Biochemist: What are we starting from? The target is an N-acetylmuramoyl-L-alanine amidase from Nesterenkonia: MTQNVIWKTSPNRTVGRGGVAVDRIVIHYIVGNLAACDATFLNPDSQVSAHYGIGEGRIHQYVSVHNTAWHSGNFGFNQRSIGIEHSATPERPPTTQTLNMSIARCLTLCRQFNLNPLTAIVPHDSVVPTACPGTVDWEYIRDRTAAQM

The starting design is this 94-residue minibinder: MKKLENVKVLEVKTKKNEIIYEDKDYKIVFIEQEIRGKDKNGKEVIYPIKEMVAFDKETDDALEPISPDSKYVYLSIEEQLKIVFKYIEELRKR

Computed backbone of the complex, before any changes:
């Protein structure tokens, strides 16, 4: 299944994963929209990135899934995980379209990396103290991905 | 990406997204992004990032041709294409 992913290379990443297998997908919110995600992740001064950003009917990819994005706040966890950002704020949850696109991407990733969504899909605040993923219903993403495996 | 080190990025706009090569498993896409931002002095700057990117057609995932220090985007398009074809050939062996 293809989603017409738009590649927008980010300088904020480490090549490779240090020999670490991918076994997690971390759910984030942008605290903003997809354009803000682009500006942040292409800005080298931000020192942050994720693999994907989803919002406003679009999906952008900033880092290859074979490389380490700087998203979780813990480098070892960055090596083992894929980060997905969602257009949302504390006051504006993601749209149904954004959630559906995230579920479809998570399905592709879980099949690609042979992952069980029930254990692999986790919220950002399970890795480090943070308000992220805020209004993103990560459990819905996890459960709906698992139901469609 | 050395050109971005002194720029606060404000907007990234895709200008080109053209398939250059395609087979049953992979495609190579020429991508041009227009970066709008501000330099250290607050002056608006606009410049392109041009890239040959391989994609896995099944997953639509961009594949790894990128060097450790982001030098890939500074290579000529011809050099990038050679790297991407070599990478696709390596992936077929796995």
């Amino acid at each position: 299944m293809t989603q017409n992913v738009i590649w927008k290379t980010s300088p904020n990443r480490t090549v490779g994963r240090g020999g670490v297998a991918v076994d997690r997908i971390v759910i984030h919110y942008i605290v903003g929209n997809l354009a803000a995600c682009d500006a942040t992740f292409l800005n080298p001064d931000s020192q942050v990135s994720a693999h994907y950003g989803i919002g406003e009917g679009r999906i952008h990819q900033y880092v290859s899934v074979h490389n380490t994005a700087w998203h979780s706040g813990n480098f070892g966890f960055n090596q083992r995980s894929i980060g997905i950002e969602h257009s949302a704020t504390p006051e504006r949850p993601p749209t149904t379209q954004t959630l559906n696109m995230s579920i479809a991407r998570c399905l592709t990733l879980c099949r690609q990396f042979n992952l069980n969504p029930l254990t692999a899909i986790v919220p950002h605040d399970s890795v480090v103290p943070t308000a992220c993923p805020g209004t993103v219903d990560w459990e819905y993403i996890r459960d709906r991905t698992a139901a469609q495996m | 990406m050395k050109k971005l080190e002194n720029v606060k990025v404000l907007e990234v706009k895709t200008k080109k997204n053209e398939i250059i090569y395609e087979d049953k498993d992979y495609k190579i896409v020429f991508i041009e992004q227009e970066i709008r931002g501000k330099d250290k002095n607050g002056k608006e700057v606009i410049y392109p990032i041009k890239e040959m990117v391989a994609f896995d057609k099944e997953t639509d995932d961009a594949l790894e041709p990128i060097s450790p220090d982001s030098k890939y985007v500074y290579l000529s398009i011809e050099e990038q294409l050679k790297i991407v074809f070599k990478y696709i050939e390596e992936l077929r062996k796995r």

Structural biologist: Every structure and outcome here is a computational prediction, not a measurement. The binder's strands lie against the target's N-terminal stretch. Binder Ile31, Val53, Phe55 and Ala62 surround target Trp7, with Glu51 hydrogen-bonding to it. Binder Val9 and Val12 cover the target helix around Leu42, while Asp60 hydrogen-bonds to the backbone of target Asn4 and Val5.

Biochemist: What do P48T and S70N do?

Structural biologist: That mutant ranks better and becomes the parent sequence. Binder loop residue Ser70 only grazes target Pro11 and Arg13, whereas the longer asparagine hydrogen-bonds to Arg13 and the Pro11 backbone. Position 48 makes no lasting contact either way, but binder Ile35 and Ile49 now pack on target Leu42 and Thr9, so either edit may contribute.

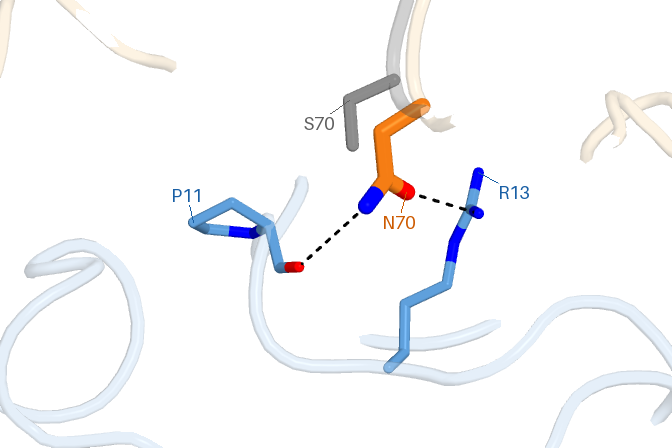
S70N beside target Pro11 and Arg13, with the old side chain gray, the new one orange and target residues blue. In every panel, a dashed line is a polar contact in that particular model; the text counts only contacts that most of the models share.

Biochemist: And E5M with Y87W?

Structural biologist: It ranks worse. In the binder's opening loop, Glu5 brushes target Pro44 and Asp45, and methionine loses even that. Helix position 87 stays off the interface, so the contacts explain little.

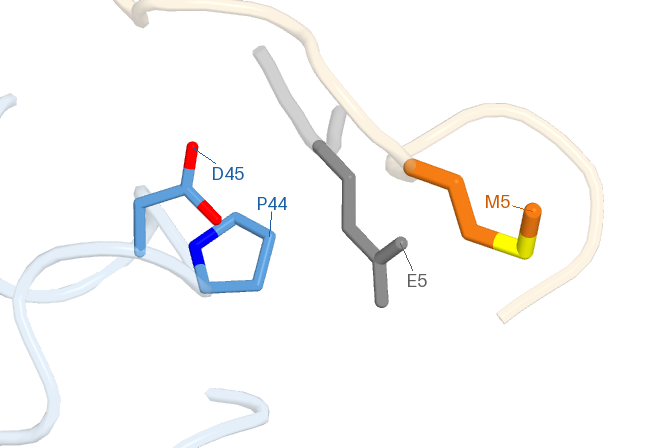
E5M with target Pro44 and Asp45.

Biochemist: How about Q33R and D60N?

Structural biologist: They rank far lower, and the binder has no reliable placement. In the parent sequence, these strand residues both hydrogen-bond to target backbone: Gln33 at Trp7, and Asp60 from Gln3 to Val5. Arginine's bulk or the lost negative charge could be responsible.

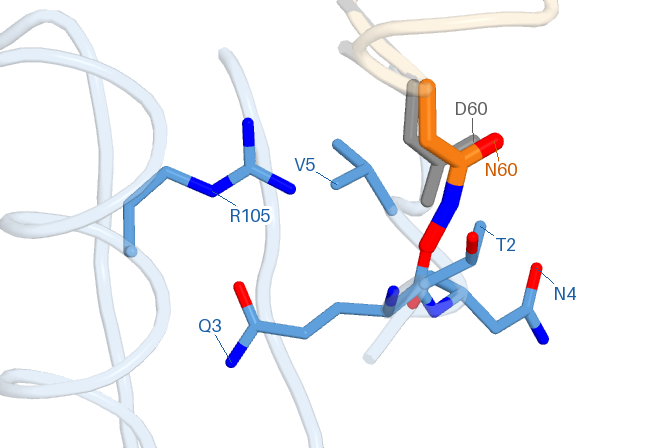
D60N with target Thr2 through Val5 and Arg105.

Biochemist: What about tyrosines, M1Y and E51Y?

Structural biologist: The pair ranks worse. Binder Tyr1 keeps methionine's contact with target Pro11, and both tyrosines reach the Thr9 backbone. But strand position 51 trades its Trp7 hydrogen bond for packing, and binder Ile35 and Ile49 lose their contacts, perhaps displaced by the rings.

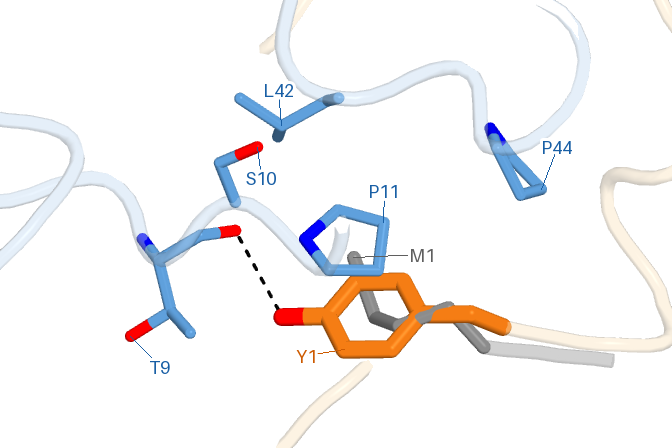
M1Y with target Thr9, Pro11, Leu42 and Pro44.

Biochemist: Where do L4F and T14M land?

Structural biologist: Much lower in the ranking. Binder Leu4 rests on target Pro44; phenylalanine goes to Thr9 and Pro11 instead, and binder Met1 loses Pro11. Strand position 14 stays marginal. The opening loop appears to rearrange unfavorably.

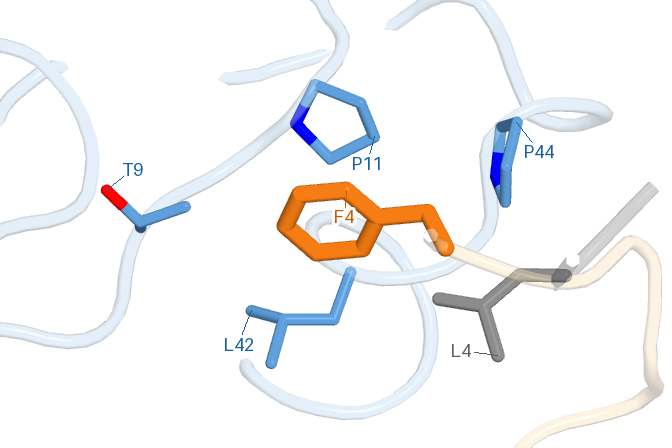
L4F with target Thr9, Pro11 and Pro44, the old binder laid onto the new pose.

Biochemist: Then E51Q with F55H?

Structural biologist: This mutant ranks far worse. Binder Gln51 still hydrogen-bonds to target Trp7, but swaps packing on Thr9 for a hydrogen bond. Along the same strand, His55 packs on target Val5 and loses phenylalanine's light touch on Trp7. Binder Ile35 and Ile49 disengage, suggesting a looser nonpolar fit.

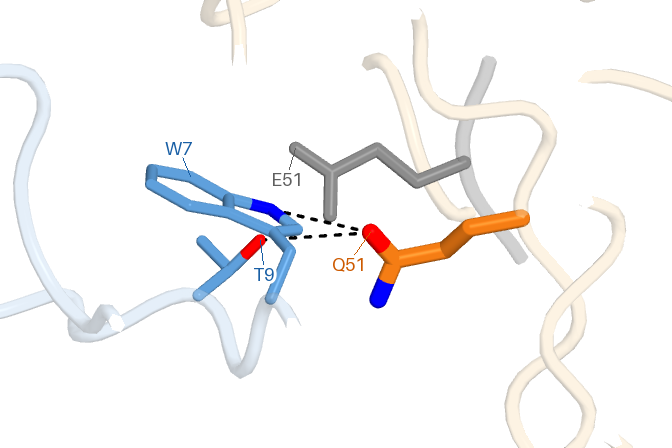
E51Q with target Trp7 and Thr9.

Biochemist: Suppose D60N comes with Y87F?

Structural biologist: The pair ranks far lower. Binder Asn60 keeps the backbone hydrogen bond to target Gln3 but loses those to Asn4 and Val5. A carboxylate accepts bonds from successive backbone NH groups better than an amide can. With position 87 off the interface, D60N is the likelier cause.

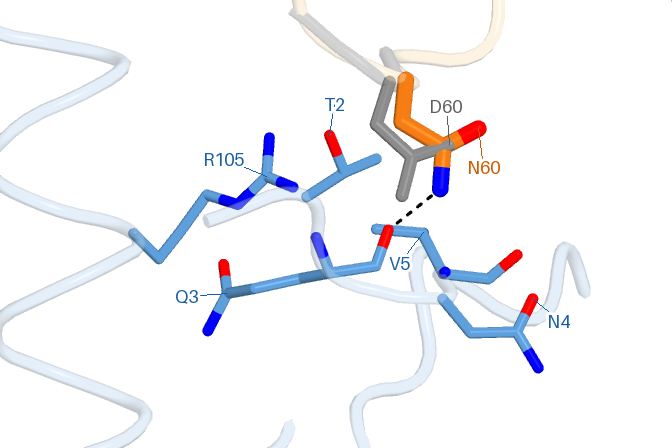
D60N near target Gln3, Asn4, Val5 and Arg105.

Biochemist: What happens with A62L and E64D?

Structural biologist: They rank far worse, leaving the binding pose uncertain. Binder Ala62 sits against target Trp7, where leucine may not fit. Loop residue Glu64 also packs on Trp7, forms a salt bridge with target Arg13 and hydrogen-bonds to Asn67; aspartate may be too short for that.

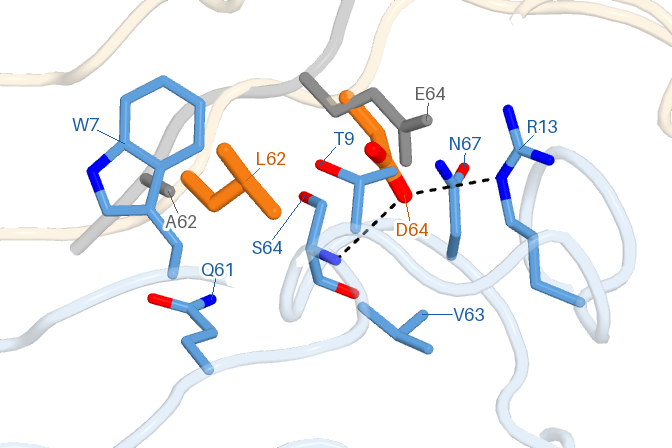
E64D and A62L with target Trp7, Arg13, Gln61 and Asn67.

Biochemist: And further along that loop, I66V and P68F?

Structural biologist: That mutant ranks much lower. Binder position 66 moves from target Val15 to Trp7, while position 68 has no stable contact before or after. Binder Val12 loses its backbone bond to target Lys8, and packing on Thr9 diminishes. Removing proline may reshape the loop and shift the binder.

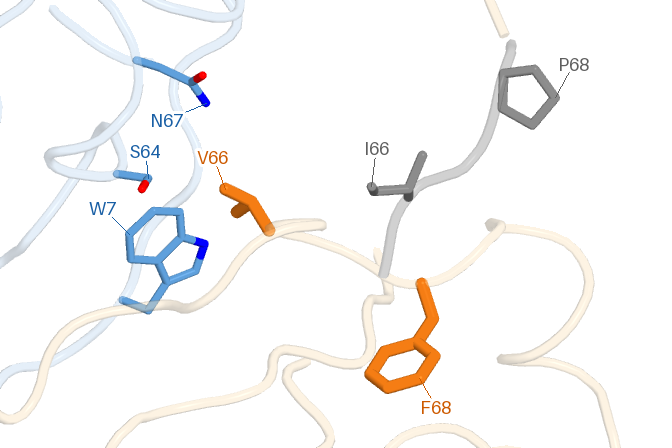
I66V and P68F with target Trp7, Ser64 and Asn67, the old binder laid onto the new pose.

Biochemist: How do E5T and V9Y fare?

Structural biologist: Far worse than the parent sequence. Binder Val9, on the first strand, packs against target Ala39 and Asn43. Tyrosine leaves that patch to binder Leu10, and Val12 loses its bond to target Lys8, as though the strand slips. Binder Thr5 makes no lasting contact.

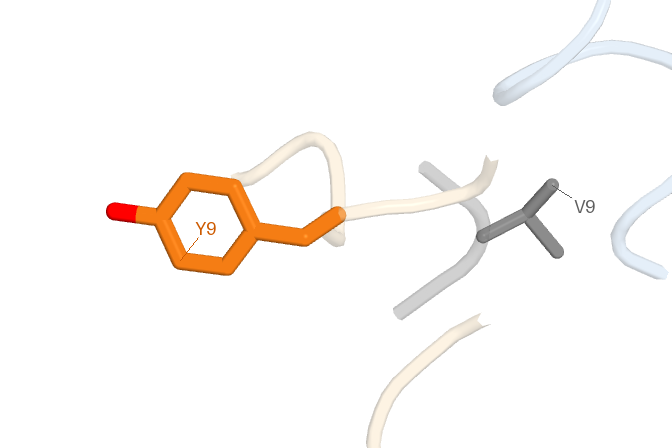
V9Y, with the old binder laid onto the new pose and no target residue near enough to draw.

Biochemist: What of E5I plus E64N?

Structural biologist: It ranks far lower. Binder Asn64 stays on target Trp7 but loses the Arg13 salt bridge and Asn67 hydrogen bond, and Ile5 contacts nothing steadily. New bonds from the binder's backbone to Arg13 apparently cannot replace glutamate's charge and reach.

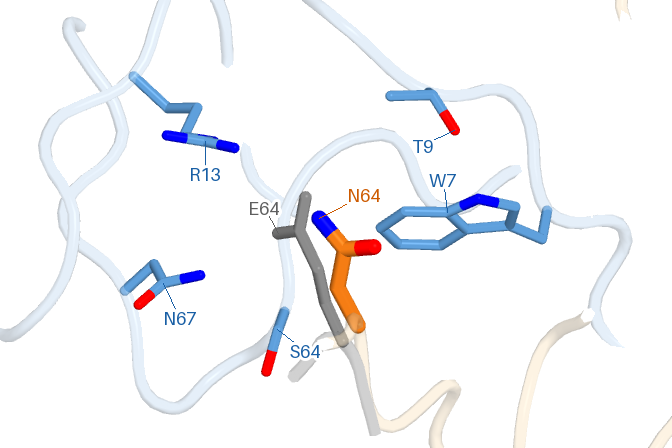
E64N with target Trp7, Arg13 and Asn67.

Biochemist: What about Q33N and D61Q?

Structural biologist: This one ranks higher and is the new parent sequence. Binder Asn33 keeps the bond to target Trp7's backbone, though not the packing on Lys8. Binder strand position 61 keeps its hydrogen bond to target Tyr52 and switches from target Gln61 to Gln112, plausibly through glutamine's extra length. Binder Asp60 trades a bond to target Val5 for one to Arg105. The edits' shares cannot be separated.

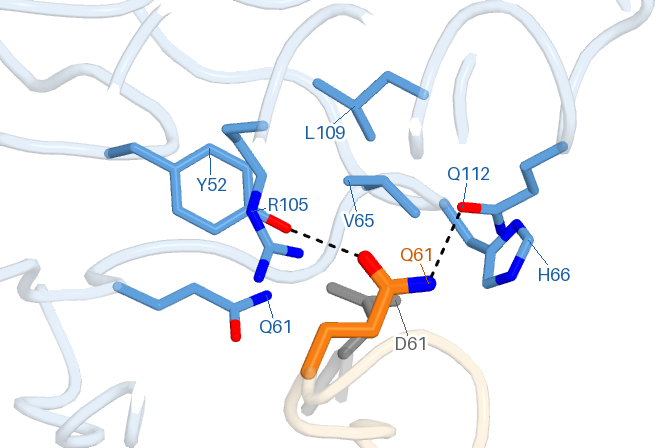
D61Q with target Tyr52, Gln61, Arg105 and Gln112.

Biochemist: And L10S with E51D?

Structural biologist: The mutant ranks far worse. Binder Ser10 loses leucine's faint contact with target Ala39. Asp51 hydrogen-bonds to target Trp7 and Thr9 but no longer packs on Thr9. Of the residues tried there, only glutamate combines that packing with the Trp7 bond, which may matter.

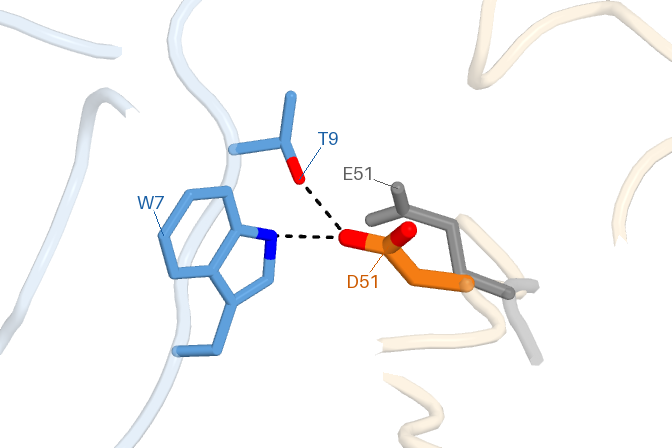
E51D with target Trp7 and Thr9.

Biochemist: How about serines, V9S and A62S?

Structural biologist: They rank much lower. Like tyrosine, binder Ser9 cedes target Ala39 and Asn43 to Leu10, and Val12's bond to target Lys8 disappears. Binder Ser62 stays on target Trp7 but loses its backbone bond to target Gln61. With both larger and smaller replacements, valine's shape seems important at position 9.

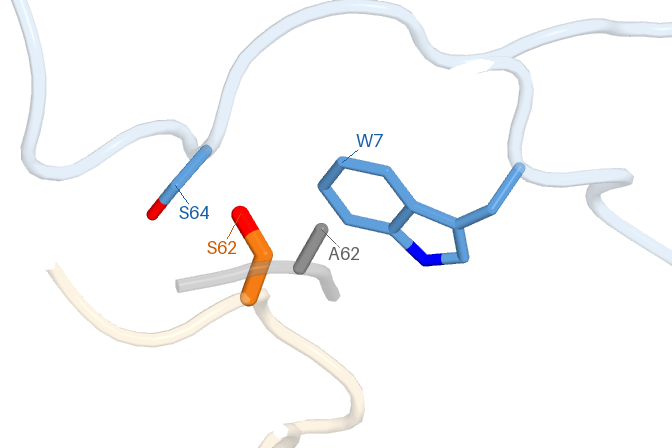
A62S with target Trp7 and Ser64, the old binder laid onto the new pose.

Biochemist: What do E5K and N6G give?

Structural biologist: A mutant that ranks better, so both are kept. Binder Lys5 packs on target Pro44, which glutamate only skims. Asn6 has no stable contact, but the backbones of binder Gly6 and Val7 now hydrogen-bond to target Asp45 and Asn43. Glycine's flexibility may let the loop settle, and lysine may suit the nearby acid.

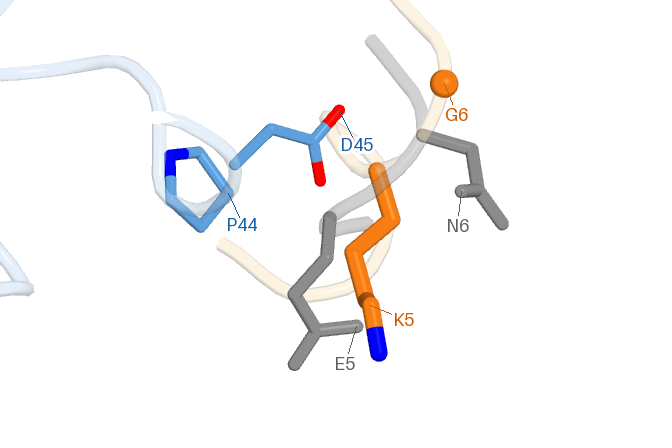
E5K and N6G with target Pro44 and Asp45.

Biochemist: Which design is best overall?

Structural biologist: That one, which ranks far above the start and has a confidently predicted interface. It carries E5K, N6G, Q33N, P48T, D61Q and S70N: MKKLKGVKVLEVKTKKNEIIYEDKDYKIVFIENEIRGKDKNGKEVIYTIKEMVAFDKETDQALEPISPDNKYVYLSIEEQLKIVFKYIEELRKR

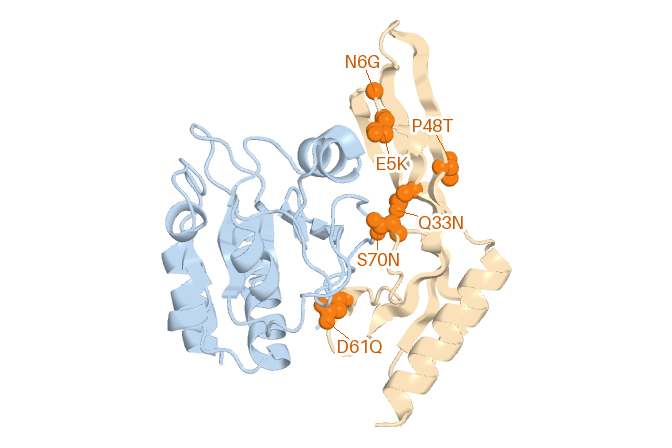
The final complex, target pale blue and binder pale orange, with side chains that differ from the start as orange spheres.

Biochemist: So what does this target want?

Structural biologist: The predictions favor nonpolar cover for target Trp7 from binder Ile31, Val53, Phe55 and a small Ala62, with Val9, Val12 and Leu4 along the Ala39 to Pro44 patch. They favor binder acids of the right length: Glu51 at target Trp7, Asp60 at the N-terminal backbone and Arg105, and Glu64 at Arg13. Amides suit binder positions 33, 61 and 70, and Lys5 with Gly6 suits the loop facing target Pro44 and Asp45. Although edits always come paired, the pattern argues against neutralizing those acids, shortening the glutamates, replacing Val9 or adding aromatic bulk at binder positions 1, 4 and 51.